# Side-chain replacements in a minibinder against an archaeal MPN domain protein

The site on this MPN domain-containing protein from unclassified Theionarchaea poses a mixed chemical problem. Its helices expose hydrophobic side chains beside glutamines and arginines, so a binder must cover nonpolar surface while accommodating polar and charged groups. All structures and effects described here were computed, and none has experimental confirmation.

Target sequence: MFLNQEQFRVILLDSKKRLIRTCIVSIGSLNAATVHPRDVYRPAITYGAASLILVHNHPSGDPTPSDQDILLAQQLYMCGSILDITVSDHAIIGTEGFVCLKEQELI

Starting minibinder, 67 residues: DKEEAERFLERTKRIYIRVKEFKEIFQEIASSSGSSSSFKYVSIFISNLADLIELLEELIQEEIKNQ

This is the structural model for those sequences.
Amino acid sequence: MFLNQEQFRVILLDSKKRLIRTCIVSIGSLNAATVHPRDVYRPAITYGAASLILVHNHPSGDPTPSDQDILLAQQLYMCGSILDITVSDHAIIGTEGFVCLKEQELI
Amino acid sequence: DKEEAERFLERTKRIYIRVKEFKEIFQEIASSSGSSSSFKYVSIFISNLADLIELLEELIQEEIKNQ
């Protein structure tokens, strides 16, 4: 990823998996103190998303998830289940690759 | 339109009640399990549900004001 700071984004999808919009939720150090479920789900609820994809980058270029990344992703995934807004995946973007947390069964 | 706004409000109120019910369930689970370290994770989740309840209250109030 080319960004010099971590950015957390939400891709909002309708019931046919078509893009509604993409929202930047946070810029800078990402953790439970800087990415809150309300910041993800306010736009999701407001724009009527049926599902969403979570995306963030590591400025280091290494897409390997930290323990904090996994905890945050799991919390957001469980919140989505209760809100009836499915988290389809959570992608961590590196320089030459990416890791998808749901595909790796970490969420 | 007015019917879309009413459907949004009705759905949002239903979800609001659902999240409150789940928060109560998880609070009971956490109380019954004591201070196990595996329930630090549940405590964080309960806090996240509380934040979502506040969000839903805000969205409901905003929608009511717009009607």

Binder helix 1 initially touched target I45, I82 and L83. Helix 2 ran from target L71, Q75 and M78 past P37 to R38 and R42. Each round compared a variant with the reference, the best design up to that point. Replacements always refer to the binder.

## Round 1: N48S

The N48S variant showed poorer predicted binding. In helix 2, N48 had rested against target P37 and hydrogen-bonded to Q75. Serine kept the bond but no longer reached P37, and binder F45 lost contact with target C79 and I82. The lost packing probably outweighed gains elsewhere.

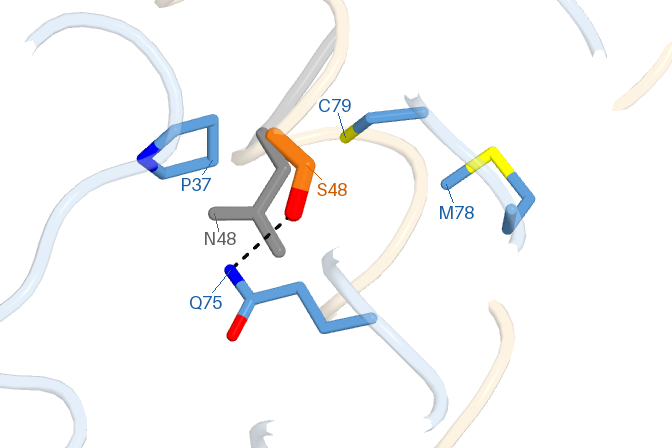
N48S near target P37, Q75, M78 and C79, with the old side chain gray, the new one orange and target residues blue. The close-ups each come from a single predicted structure, whose polar contacts are dashed; some don't hold up in repeat predictions, and the text doesn't count them.

## Round 2: V19A

With V19A applied, binding was predicted to be maintained. Valine in helix 1 had packed against target I82, which alanine only grazed, suggesting that this contact contributed little. The reference was retained.

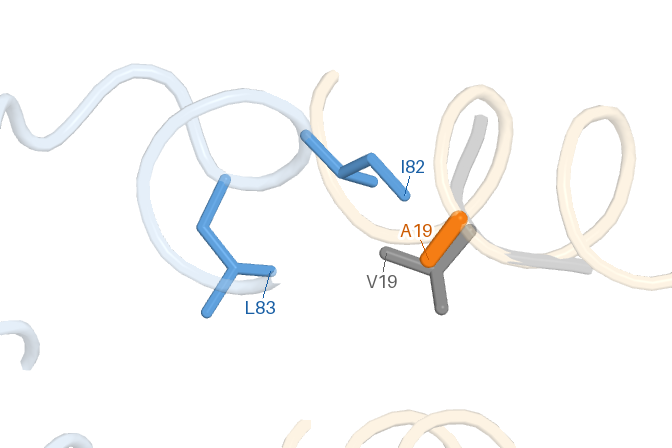
V19A beside target I82 and L83.

## Round 3: F45Y

Computationally, the binder carrying F45Y bound far less favorably than the reference, and no reliable complex emerged. F45 in helix 2 had lain against target Q75, M78, C79 and I82. Tyrosine may have forced a hydroxyl into this largely nonpolar patch.

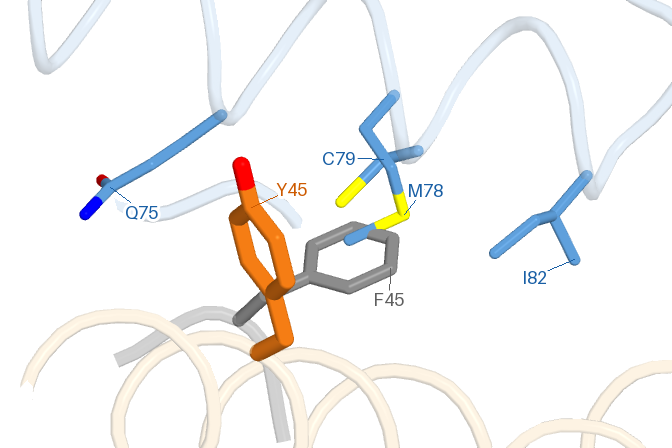
F45Y with target Q75, M78, C79 and I82.

## Round 4: F45N

The F45N variant showed much poorer predicted binding, again without a dependable pose. A short amide would cover little of the surface beneath the phenyl ring. Both results at this position suggested a need for nonpolar bulk.

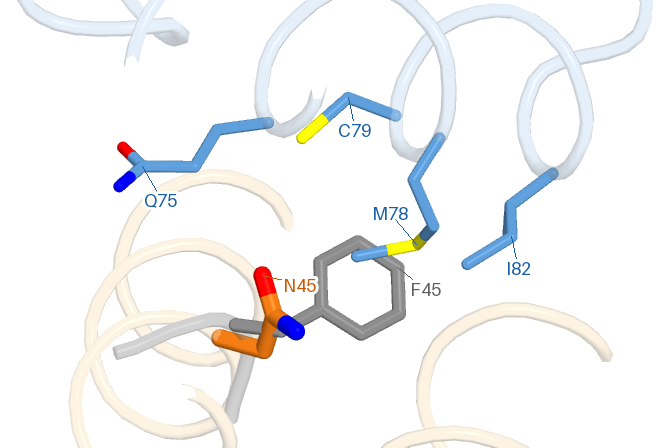
F45N with target Q75, M78, C79 and I82.

## Round 5: T12L/R18Y/E58Y

With T12L/R18Y/E58Y applied, modelled binding fell sharply and placement became uncertain. In helix 1, T12 had only brushed target I45, while R18 hydrogen-bonded to the backbone of target I82. E58 in helix 2 had formed salt bridges with target R38 and R42, which tyrosine cannot do. Either polar loss could have mattered, but neither was isolated.

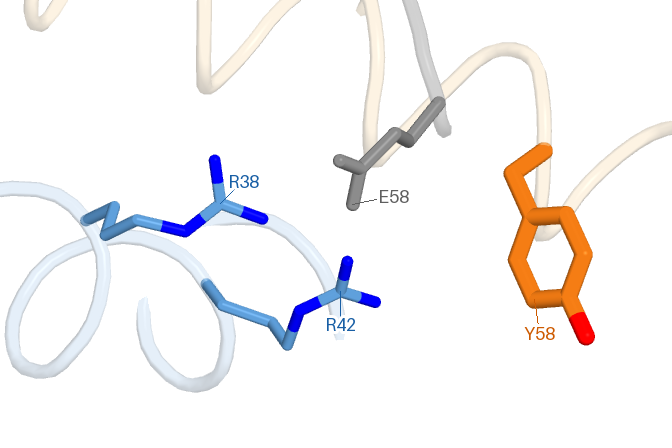
E58Y near target R38 and R42, with the variant overlaid on the earlier pose.

## Round 6: F22I/L55W/L59V

In the model, the binder carrying F22I/L55W/L59V compared very unfavorably with the reference and found no convincing pose. F22 in helix 1 had contacted target I82. In helix 2, L55 had packed against target R38, Y41 and R42, and L59 against target I45. Crowding by tryptophan or the shorter reach of valine were possible, untested explanations.

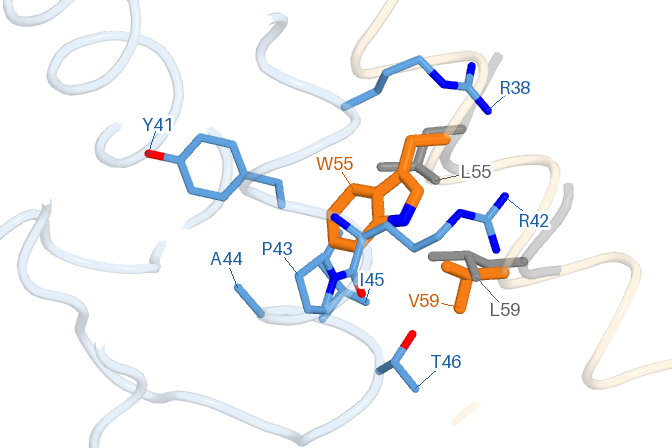
L55W/L59V overlaid on the earlier pose, near target residues including R38, Y41, R42 and I45.

## Round 7: I15L

The I15L variant showed better predicted binding and became the reference. Both isomers packed against target L83 from helix 1. Binder F8 gained target T46 and binder D51 gained contacts with target R38, while binder V19 left I82. Leucine's different branching and greater helix propensity may have helped the helices settle.

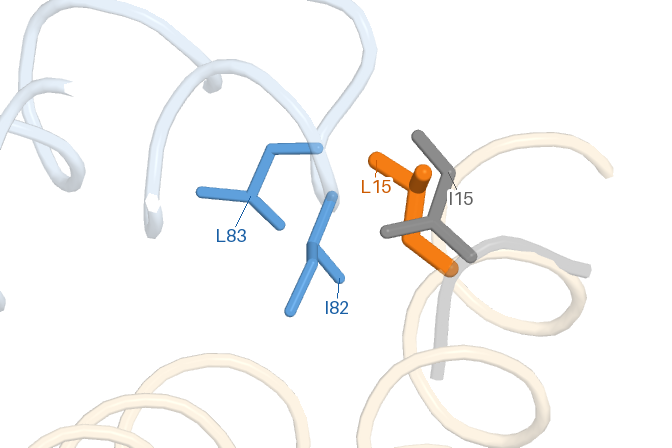
I15L beside target I82 and L83.

## Round 8: Y16K/Y41D/N48F

With Y16K/Y41D/N48F applied, predicted binding was greatly reduced, leaving no trustworthy pose. Y16 in helix 1 had lacked a persistent target contact, whereas binder Y41 in helix 2 had covered target L71 and M78. Aspartate would suit that nonpolar pair poorly, although N48 also gave up the amide that bonded to target Q75.

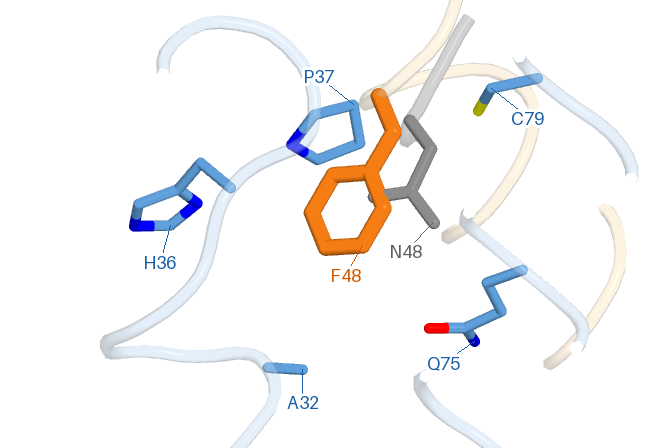
N48F with target A32, H36, P37, Q75 and C79.

## Round 9: Y41F

Computationally, the binder carrying Y41F bound more favorably and replaced the reference. Phenylalanine retained target L71 and M78, added packing against Q74 and Q75, and made a backbone hydrogen bond with Q75. Removing the hydroxyl apparently let the ring seat more fully, even though binder D51 lost its contacts with target R38.

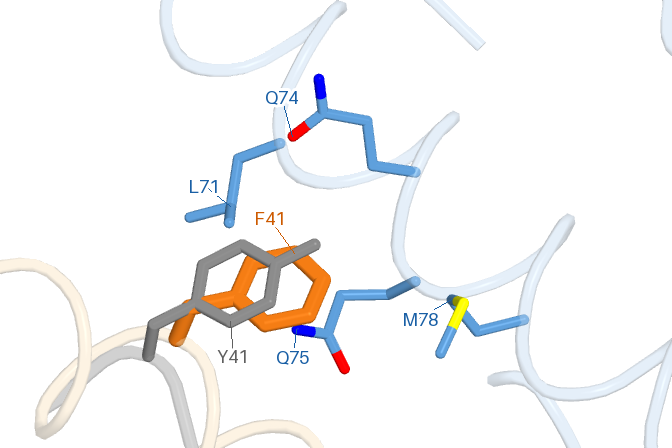
Y41F with target L71, Q74, Q75 and M78.

## Round 10: V42S

The V42S variant showed poorer predicted binding. Neither residue at this helix 2 position consistently touched the target, so direct contacts did not explain the result. Binder R18 stopped packing against target I82, possibly reflecting a shift within the binder.

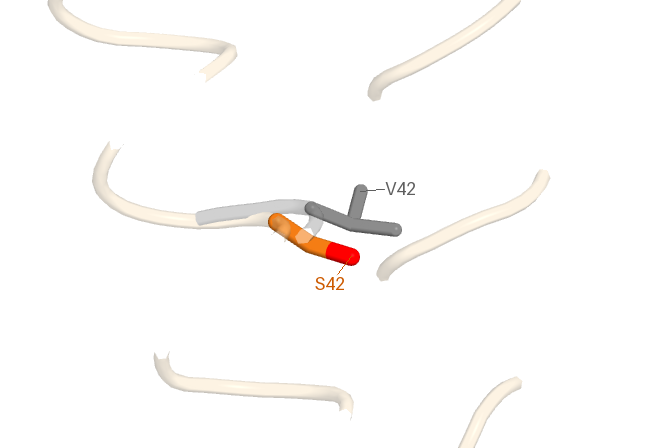
V42S, with no target residue close enough to be drawn.

## Round 11: D1S

With D1S applied, binding was expected to be maintained, and the reference stood. Neither aspartate nor serine at the N-terminus engaged the target steadily, consistent with the charge there being unimportant.

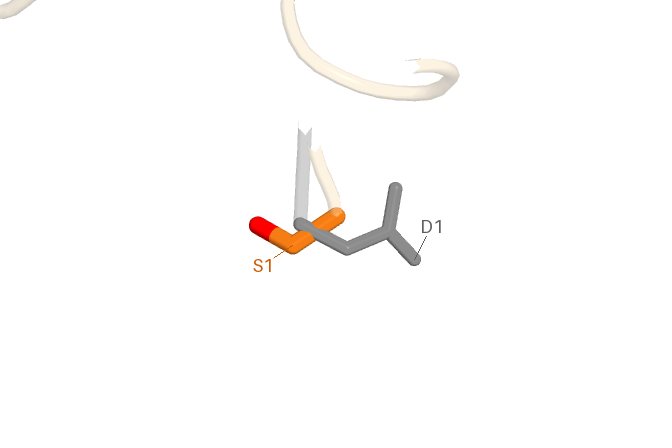
D1S, with no target residue near enough to appear.

## Round 12: F8Y/F45M/N48F

By prediction, the binder carrying F8Y/F45M/N48F bound comparably to the reference and was not adopted. Y8 in helix 1 preserved contact with target I45 and T46. M45 kept Q75 and M78 but lost C79, I82 and the backbone bond to Q75. F48 gave up its own bond to Q75 and packed against target A32, P37, L72, Q75, L76 and C79. Gains and losses may have cancelled. N48F was evidently tolerable in this setting, making it a less likely sole cause in round 8.

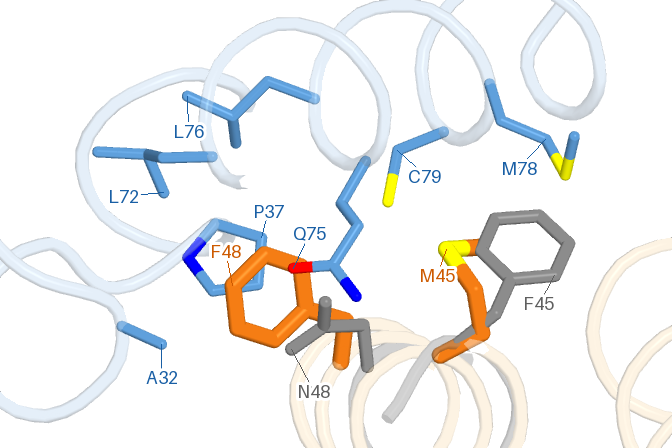
N48F and F45M among target A32, P37, L72, Q75, L76, M78 and C79.

## Round 13: F41N

The F41N variant showed poorer predicted binding. Asparagine preserved the backbone hydrogen bond with target Q75 but lost the packing against L71, Q74, Q75 and M78. The value of this position therefore seemed to lie in the ring's coverage.

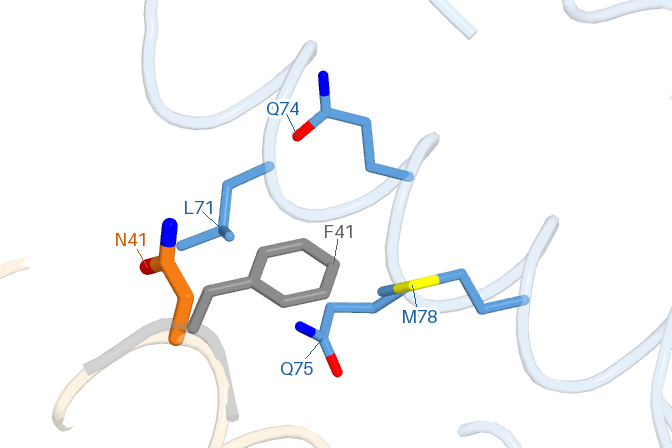
F41N with target L71, Q74, Q75 and M78.

## Round 14: F8L/L15D/L59P

With F8L/L15D/L59P applied, computed binding was severely reduced and no pose was credible. F8 had contacted target I45 and T46, L15 had met target L83, and L59 had met target I45. A charge facing L83 and a proline within helix 2 were both plausible liabilities, though their effects could not be separated.

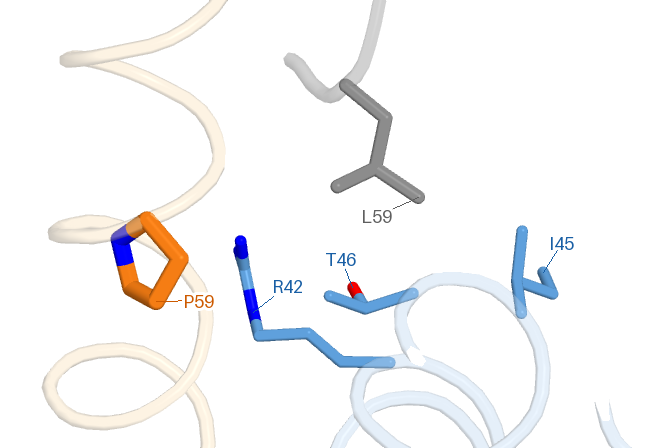
L59P superimposed on the earlier pose, near target R42, I45 and T46.

## Round 15: R18L

Computationally, the binder carrying R18L bound far less favorably and could not be placed reliably. Arginine had both packed against target I82 and hydrogen-bonded to its backbone. Leucine offers nonpolar surface but no side-chain donor, suggesting that the bond anchored helix 1. The same loss may have contributed in round 5.

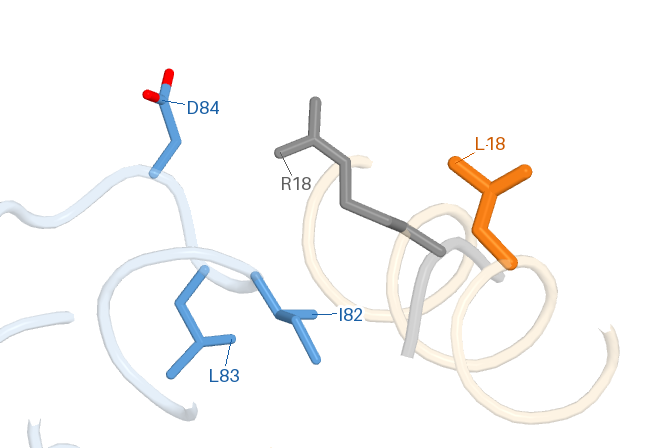
R18L superimposed on the earlier pose, near target I82, L83 and D84.

## Round 16: T12L/F22S/E24G

The T12L/F22S/E24G variant showed better predicted binding and became the reference. Within helix 1, L12 still only grazed target I45, S22 still touched target I82, and position 24 remained without steady contact. Elsewhere, binder R18 added a hydrogen bond to the target S81 backbone and D51 bonded to the target R38 backbone. Binder V19 regained I82, while F45 and L49 lost it. A small repositioning might explain the gain, which could not be assigned to any one replacement.

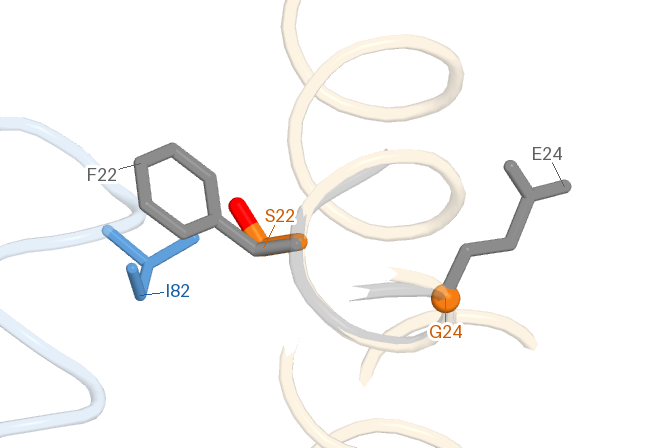
F22S and E24G, shown with target I82.

## The resulting design

The best design overall carried T12L/I15L/F22S/E24G/Y41F. It was predicted to bind far better than the starting design, with a confidently modelled interface.

Final sequence: DKEEAERFLERLKRLYIRVKESKGIFQEIASSSGSSSSFKFVSIFISNLADLIELLEELIQEEIKNQ

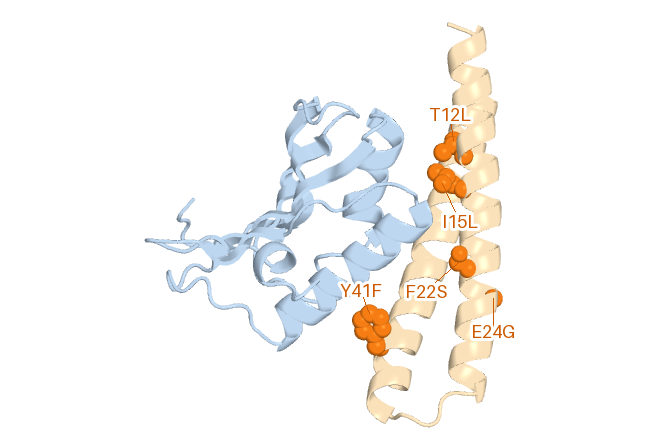
The final complex, with the target pale blue, the binder pale orange and side chains differing from the start as orange spheres.

## What the predictions favored

The predictions favored phenylalanine at binder positions 41 and 45, covering target L71, Q74, Q75, M78 and C79. Position 48 appeared to need enough reach to meet target P37. In helix 1, leucine was preferred to isoleucine at position 15 against target L83, and arginine at position 18 supplied hydrogen bonds to the target S81 and I82 backbone. Position 22 did not require a ring.

Binder L52, L55 and L59 continued the nonpolar face along target P37, Y41 and I45, while binder D51, E58 and E62 paired with target R38 and R42. None of these was tested alone.

The predictions argued against hydroxyl-bearing rings or short polar side chains at binder positions 41 and 45, serine at 42 or 48, and loss of the hydrogen-bond donor at 18.